Interviewer: The target is the transcriptional regulator MraZ from Bacillota, with this sequence: MVNFVDEYPRQLDERGRIILPAKVRENMSETVYVTRSMSDKCLQLYTQEEWDKISEKINQLPTATDRNAAAFVRLFFGKATSAVIDKQGRVPIAKRLMEYANLKKDVVLVGANTRLEIWDSEEWDRYQDELSDDIMMDGILNYGLNI

The starting binder is a 94-residue miniprotein: SKEELKEKYKKAYEETRKEYKKKLAEFAKVMGGKNQSFILLLIFAPQAPPDDGFEEVMELVMKYEVEDEEAKKLLDELKELLKKMLELAKKIAQ

Modelled complex:
């Protein structure tokens, strides 16, 4: 089980790639999955192992009999991308994903236990300035999949 | 300027999104764990405007009905907030 911690300031290179820290890469798969965050203006990066766990849970939704479930599954998986980490430890970020998260040159990688988050540095600063106002509500929304 | 106007729309969008998140949390509490697939769809709805399957999401959301009076009021507010976010997203894209 992966456990991502810490914050890592990084910069997007000219080709839209971000170097993952060696500590983050240590037990990471060569293929990773990048998605839009459901609740925040950031991206989420998953290992193959964690992506498989999320996929298994989502595939249990009753898509054959529930139109809302079918629409959600289509949207969730249709907006996800896969990427291969190159020999230098870089992850390419699709332009549409960069636009979604408002990623400029300066970004920060934030450990979120089972996933890594990719934030624009200014968006991350703004989020932290507002954190005391809404932290409990964001937690409730992120766990809307009651288990 | 165009840049100042876009920044004004982006600010309004984020304020509307925050209000949406608050109302969604209230709605989810009133629903008491019911209709999780619809709650997931509402969580994802602001992520998709306007070109990314948003029409299907909006159709499903706008047609959804609940019997509980408190839940109905909250859902109506969520529907209006989604419409506002769509309008702001279009202005930002121009």
């Amino acid at each position: 089980m992966v456990n991502f911690v810490d914050e890592y300031p990084r910069q997007l290179d000219e080709r839209g790639r971000i170097i993952l820290p060696a500590k983050v890469r240590e037990n990471m798969s060569e293929t990773v999955y990048v998605t839009r965050s459901m609740s925040d203006k950031c991206l989420q990066l998953y290992t193959q192992e964690e992506w498989d766990k999320i996929s298994e849970k989502i595939n249990q939704l009753p898509t054959a009999t529930d139109r809302n479930a079918a629409a959600f599954v289509r949207l969730f998986f249709g907006k996800a991308t896969s990427a291969v980490i190159d020999k230098q430890g870089r992850v390419p970020i699709a332009k549409r994903l960069m636009e979604y998260a408002n990623l400029k040159k300066d970004v920060v990688l934030v450990g979120a236990n089972t996933r890594l988050e990719i934030w624009d540095s200014e968006e991350w600063d703004r989020y932290q300035d507002e954190l005391s106002d809404d932290i409990m509500m964001d937690g409730i929304l992120n766990y809307g999949l009651n288990i | 300027s165009k840049e100042e106007l876009k920044e004004k729309y982006k600010k309004a969008y984020e304020e509307t999104r925050k209000e949406y998140k608050k109302k969604l949390a209230e709605f989810a509490k009133v629903m008491g764990g019911k209709n999780q697939s619809f709650i997931l769809l509402l969580i994802f709805a602001p992520q998709a405007p306007p070109d990314d399957g948003f029409e299907e999401v909006m159709e499903l959301v706008m047609k959804y009905e609940v019997e509980d009076e408190e839940a109905k009021k909250l859902l109506d507010e969520l529907k209006e907030l989604l419409k506002k976010m769509l309008e702001l997203a279009k202005k930002i894209a121009q």

Designer: All structures and binding effects here are computed, not measured.

Interviewer: Binder Q47, in helix 2, hydrogen-bonds with target R36, S37, M38 and Y100. After Q47R, how well is the binder predicted to bind?

Designer: Probably less well, so the starting design remains our reference. The mutant has no reliable docked position. Arginine may be too long here, and its charge may sit badly beside target R36.

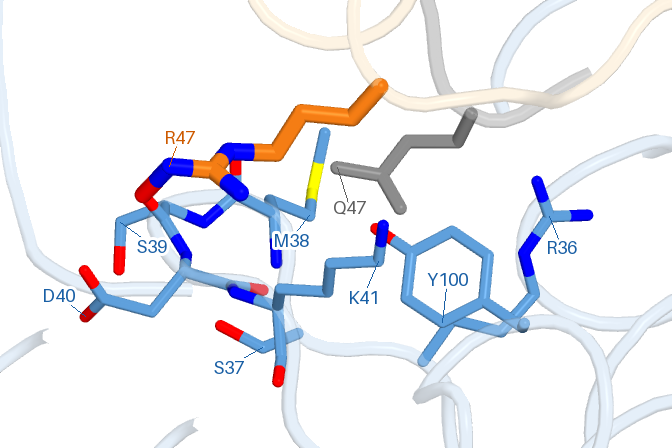
Q47R near target R36, M38 and Y100, with the old side chain gray, the new one orange and target residues blue. Throughout, dashed lines are the polar contacts of just the one model drawn; some don't hold up in repeat predictions, and the text doesn't count them.

Interviewer: Binder F54, in helix 3, makes no lasting target contact. Would F54M be an upgrade?

Designer: No, more of a wash in the prediction. Methionine also stays clear of the target, and the reference is unchanged.

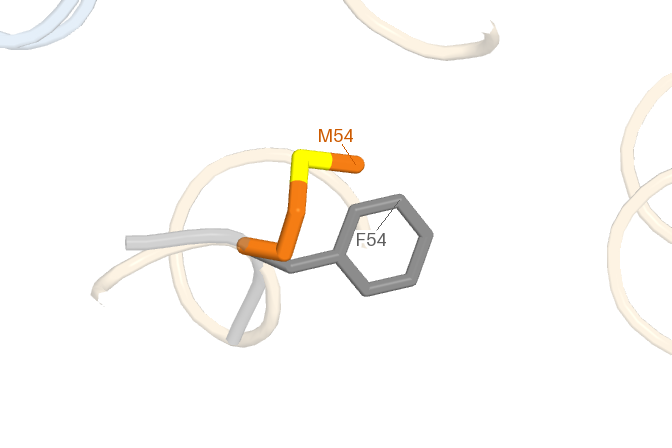
F54M, with no target residue near enough to draw.

Interviewer: Binder F44, in helix 2, rests against target M38, F72, L75 and F76, while Q47 has its hydrogen bonds. Is F44Y/Q47M a gain, a loss or neutral?

Designer: Neutral, as modelled, so neither is kept. Tyrosine touches the same four residues. Methionine keeps the backbone bond to target R36 and lies against R36, M38 and Y100, perhaps making up for the lost side-chain hydrogen bonds.

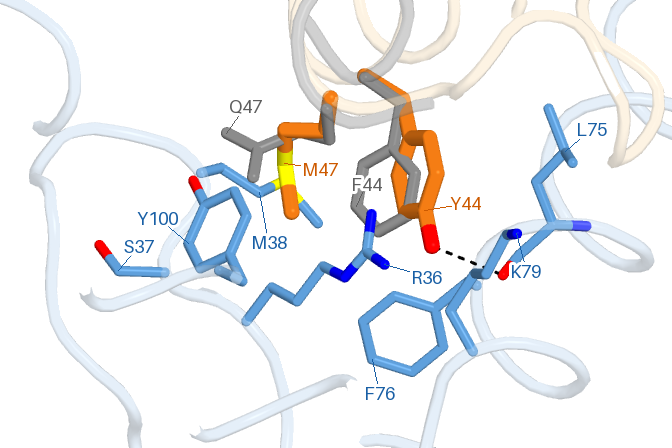
F44Y/Q47M among target R36, M38, L75, F76 and Y100.

Interviewer: Binder F44 sits on that hydrophobic patch, and loop residue P49 has no stable target contact. Evaluate F44M/P49M: better, worse or equivalent?

Designer: A better binder by prediction, and the new reference. M44 meets the same four residues, M49 still has no partner, and binder D51 gains a salt bridge to target R36. Flexible methionine may fit the patch better, or removing proline may free the loop; the effects can't be separated.

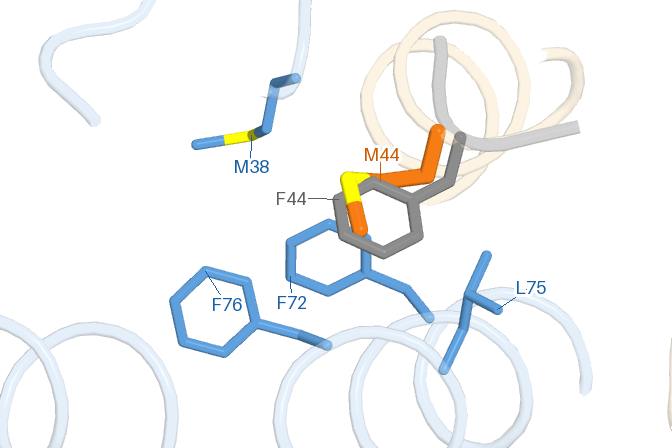
F44M against target M38, F72, L75 and F76.

Interviewer: Binder L60, in helix 3, leans on target R67. How does binding look after L60M?

Designer: Probably weaker, so leucine stays. Methionine reaches target N68 and A71 as well as R67, and binder K63 is no longer close to the like charge of R67. Both sound helpful, so the contacts don't explain the predicted loss.

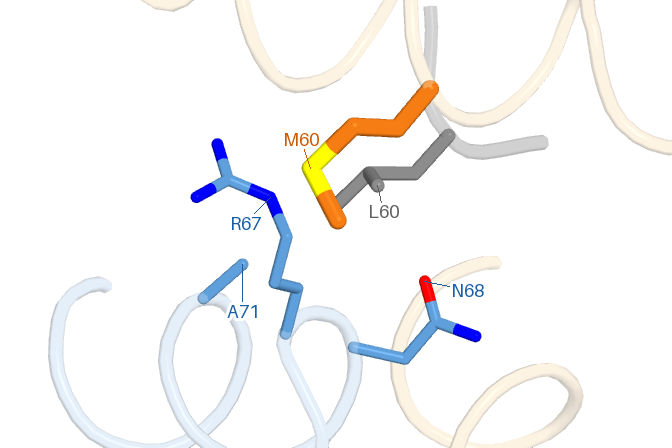
L60M beside target R67, N68 and A71.

Interviewer: Binder R17, in helix 1, hydrogen-bonds to the backbone of target S39 and D40, and loop residue Y64 grazes target N68. Suppose we swap in R17E/Y64W. An upgrade?

Designer: No, a predicted wash, and the reference stands. W64 settles against N68, but E17 loses touch with the target. Salt bridges from binder K21 to target D40 and binder D51 to target R36 disappear, and binder E14 nears the like charge of target E123. The new packing may offset those costs.

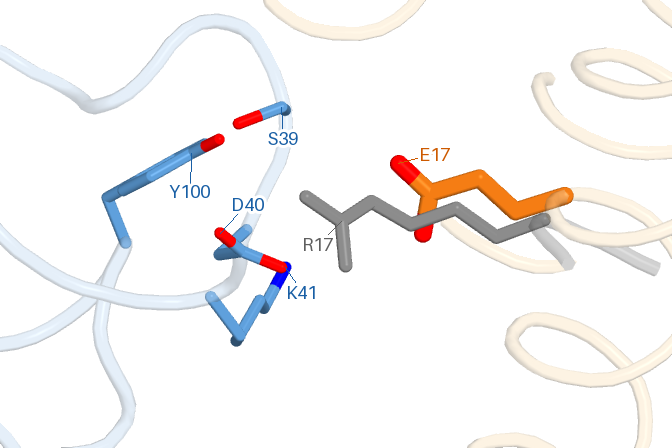
R17E near target S39, D40, K41 and Y100.

Interviewer: In the reference, binder Q47 hydrogen-bonds with target R36 and S37 and presses against R36 and Y100. How would you label Q47A?

Designer: A predicted gain, and it becomes the reference. Alanine keeps the backbone bond to R36 and the contact with Y100. Binder R17 now hydrogen-bonds to target Y100 and the M38 backbone, and binder M44 reaches target K79. A small side chain probably lets its neighbours settle in.

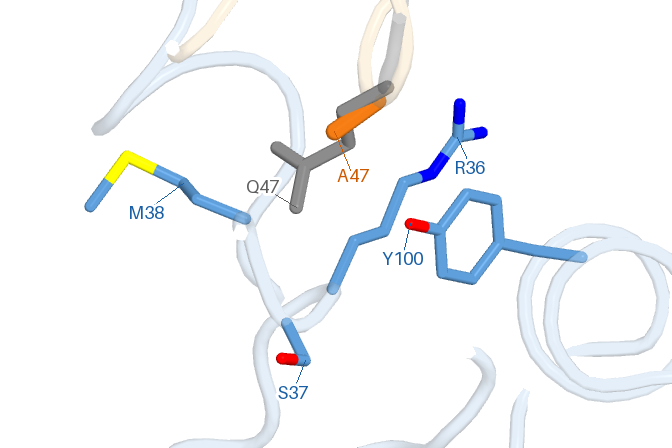
Q47A beside target R36, S37, M38 and Y100.

Interviewer: In helix 2, binder L40 touches target L61 and F72, and binder L41 touches target N68, A71 and F72. Is L40S/L41W better, worse or equivalent?

Designer: A far worse binder in the prediction, with no dependable pose, so it is dropped. Serine gives up hydrophobic surface and tryptophan may crowd the target helix. Either could be responsible.

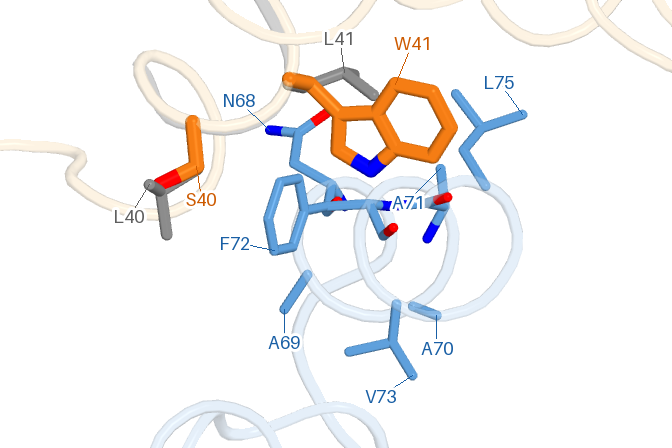
L40S/L41W laid onto the reference pose, near target N68, A71, F72 and L75.

Interviewer: Binder K21, in helix 1, hydrogen-bonds to the backbone of target S39, and binder L40 lies against target L61 and F72. How well does K21L/L40I bind?

Designer: Probably far less well, and we keep the reference. The complex no longer has a convincing arrangement. Leucine can't make lysine's hydrogen bond, and isoleucine, branched close to the backbone, may fit poorly despite being hydrophobic. Neither is tested alone.

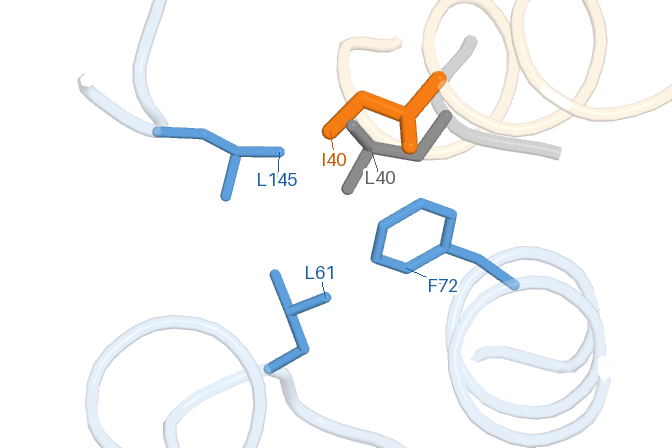
L40I near target L61, F72 and L145.

Interviewer: Binder L41 contacts target N68, A71 and F72, while binder A47 touches target Y100 and bonds to R36 through its backbone. Would L41D/A47W be an upgrade?

Designer: No, a large predicted downgrade, and it is discarded. The binder's placement becomes uncertain. Aspartate puts a charge against a largely nonpolar surface, and tryptophan may overfill a spot that suits alanine.

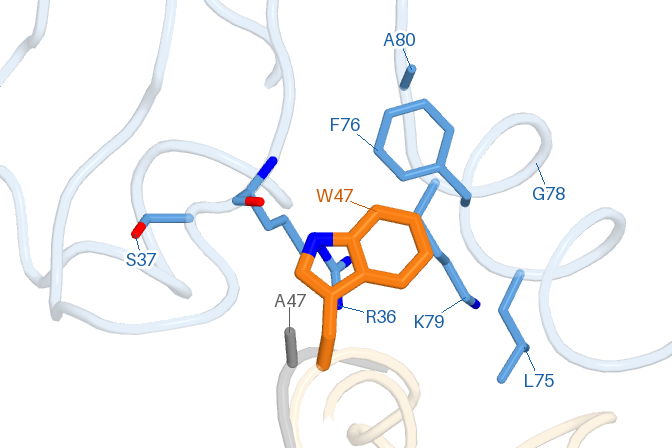
A47W laid onto the reference pose, near target R36, S37, L75, F76 and K79.

Interviewer: Binder S37, in helix 2, hydrogen-bonds to target D66 and touches N68 and A69. Binder F54 remains out of contact. Gain, loss or neutral for S37T/F54M?

Designer: A computed gain, and both enter the reference. Threonine keeps the hydrogen bond and nestles against D66 and A69, while binder A47 picks up target M38. M54 has no target partner and was neutral alone in the starting design, so threonine's extra methyl is the likelier cause.

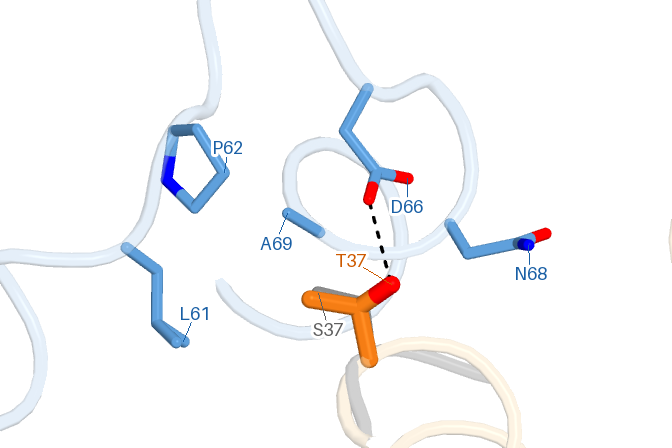
S37T beside target D66, N68 and A69.

Interviewer: Binder M44 covers target M38, F72, L75, F76 and K79, and binder L60 meets target R67. How do you evaluate M44N/L60A?

Designer: As a much worse binder by prediction, so the reference holds. No trustworthy pose emerges. Short, polar asparagine probably serves the hydrophobic patch poorly, and alanine may fall short of R67, but the share of each is unknown.

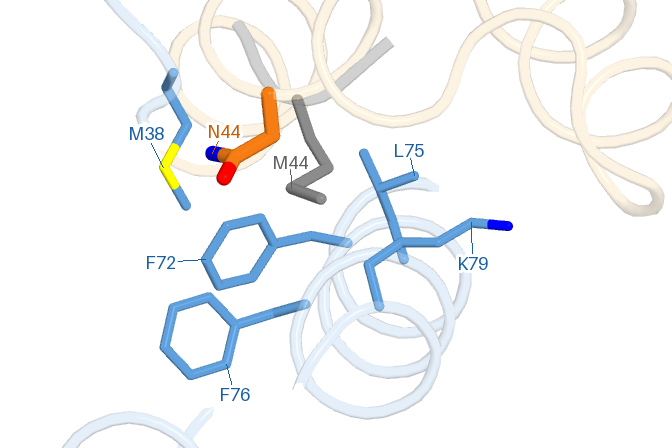
M44N facing target M38, F72, L75, F76 and K79.

Interviewer: Binder E14, in helix 1, forms a salt bridge with target K41, and binder F38, in helix 2, rests on target N68. What happens to binding after E14A/F38W?

Designer: It probably weakens, and neither is kept. The salt bridge goes, tryptophan still touches only N68, and binder T37 loses target A69. The missing charge pair or the larger ring could account for it.

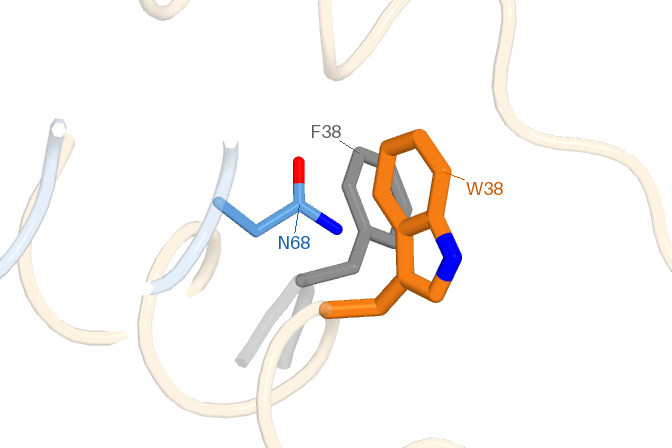
F38W beside target N68.

Interviewer: Binder loop residue N35 has no persistent target contact, and E56, in helix 3, forms a salt bridge with target R74. Suppose we try N35E/E56D. Is that an upgrade?

Designer: Yes, a predicted upgrade, and the new reference. Neither new residue holds a target contact, but the pose shifts, and binder D51 trades its salt bridges with target R36 and R96 for one with R74. The shifted pose may fit better, though the contacts alone don't say why.

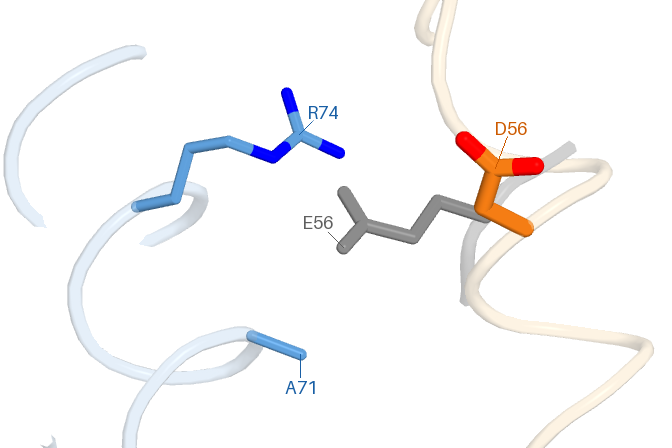
E56D near target A71 and R74.

Interviewer: Binder T37 hydrogen-bonds to target D66 and touches A69, and binder A47 sits against target M38 and Y100. What label does T37E/A47F get?

Designer: A large predicted loss, leaving the reference as it is. The mutant can't be placed with confidence. Glutamate may be repelled by D66, and phenylalanine may be too bulky for position 47.

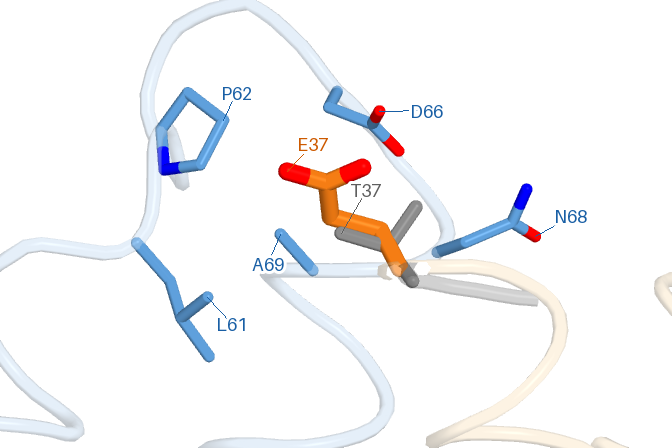
T37E near target P62, D66, N68 and A69.

Interviewer: Which design comes out best overall?

Designer: The one carrying N35E/S37T/F44M/Q47A/P49M/F54M/E56D, predicted to bind far better than the start, with a confidently modelled interface: SKEELKEKYKKAYEETRKEYKKKLAEFAKVMGGKEQTFILLLIMAPAAMPDDGMEDVMELVMKYEVEDEEAKKLLDELKELLKKMLELAKKIAQ

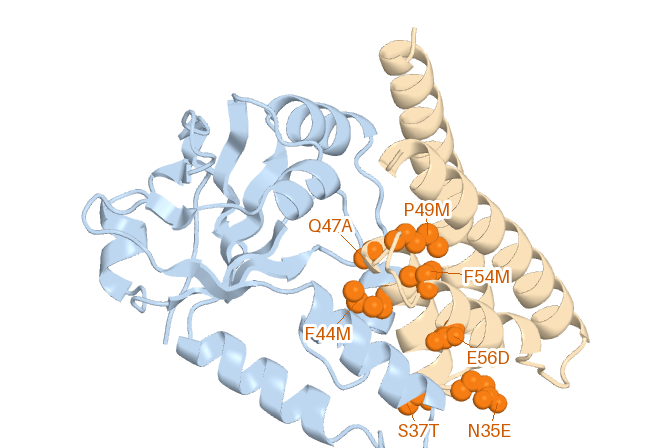
The final complex, with the target pale blue, the binder pale orange and side chains that differ from the start as orange spheres.

Interviewer: What does this target want from a binder?

Designer: The predictions favor a hydrophobic helix 2, with binder L40, L41, I43 and M44 covering target M38, L61, A71, F72, L75 and F76. They favor alanine at binder position 47, beside target Y100, and a small hydroxyl side chain such as threonine at 37, bonding to target D66. Leucine beats methionine at binder position 60.

Polar contacts surround that core. Binder E14, K18 and K21 pair with target K41, E130 and D40, binder R17 bonds to target M38 and Y100, and binder D51 pairs with target R74 and K79.

The predictions argue against arginine at binder position 47. They also caution against large rings there, polar residues at 40, 41 or 44, reshaping either core leucine, and an acid at 37, though each of those comes only from paired replacements.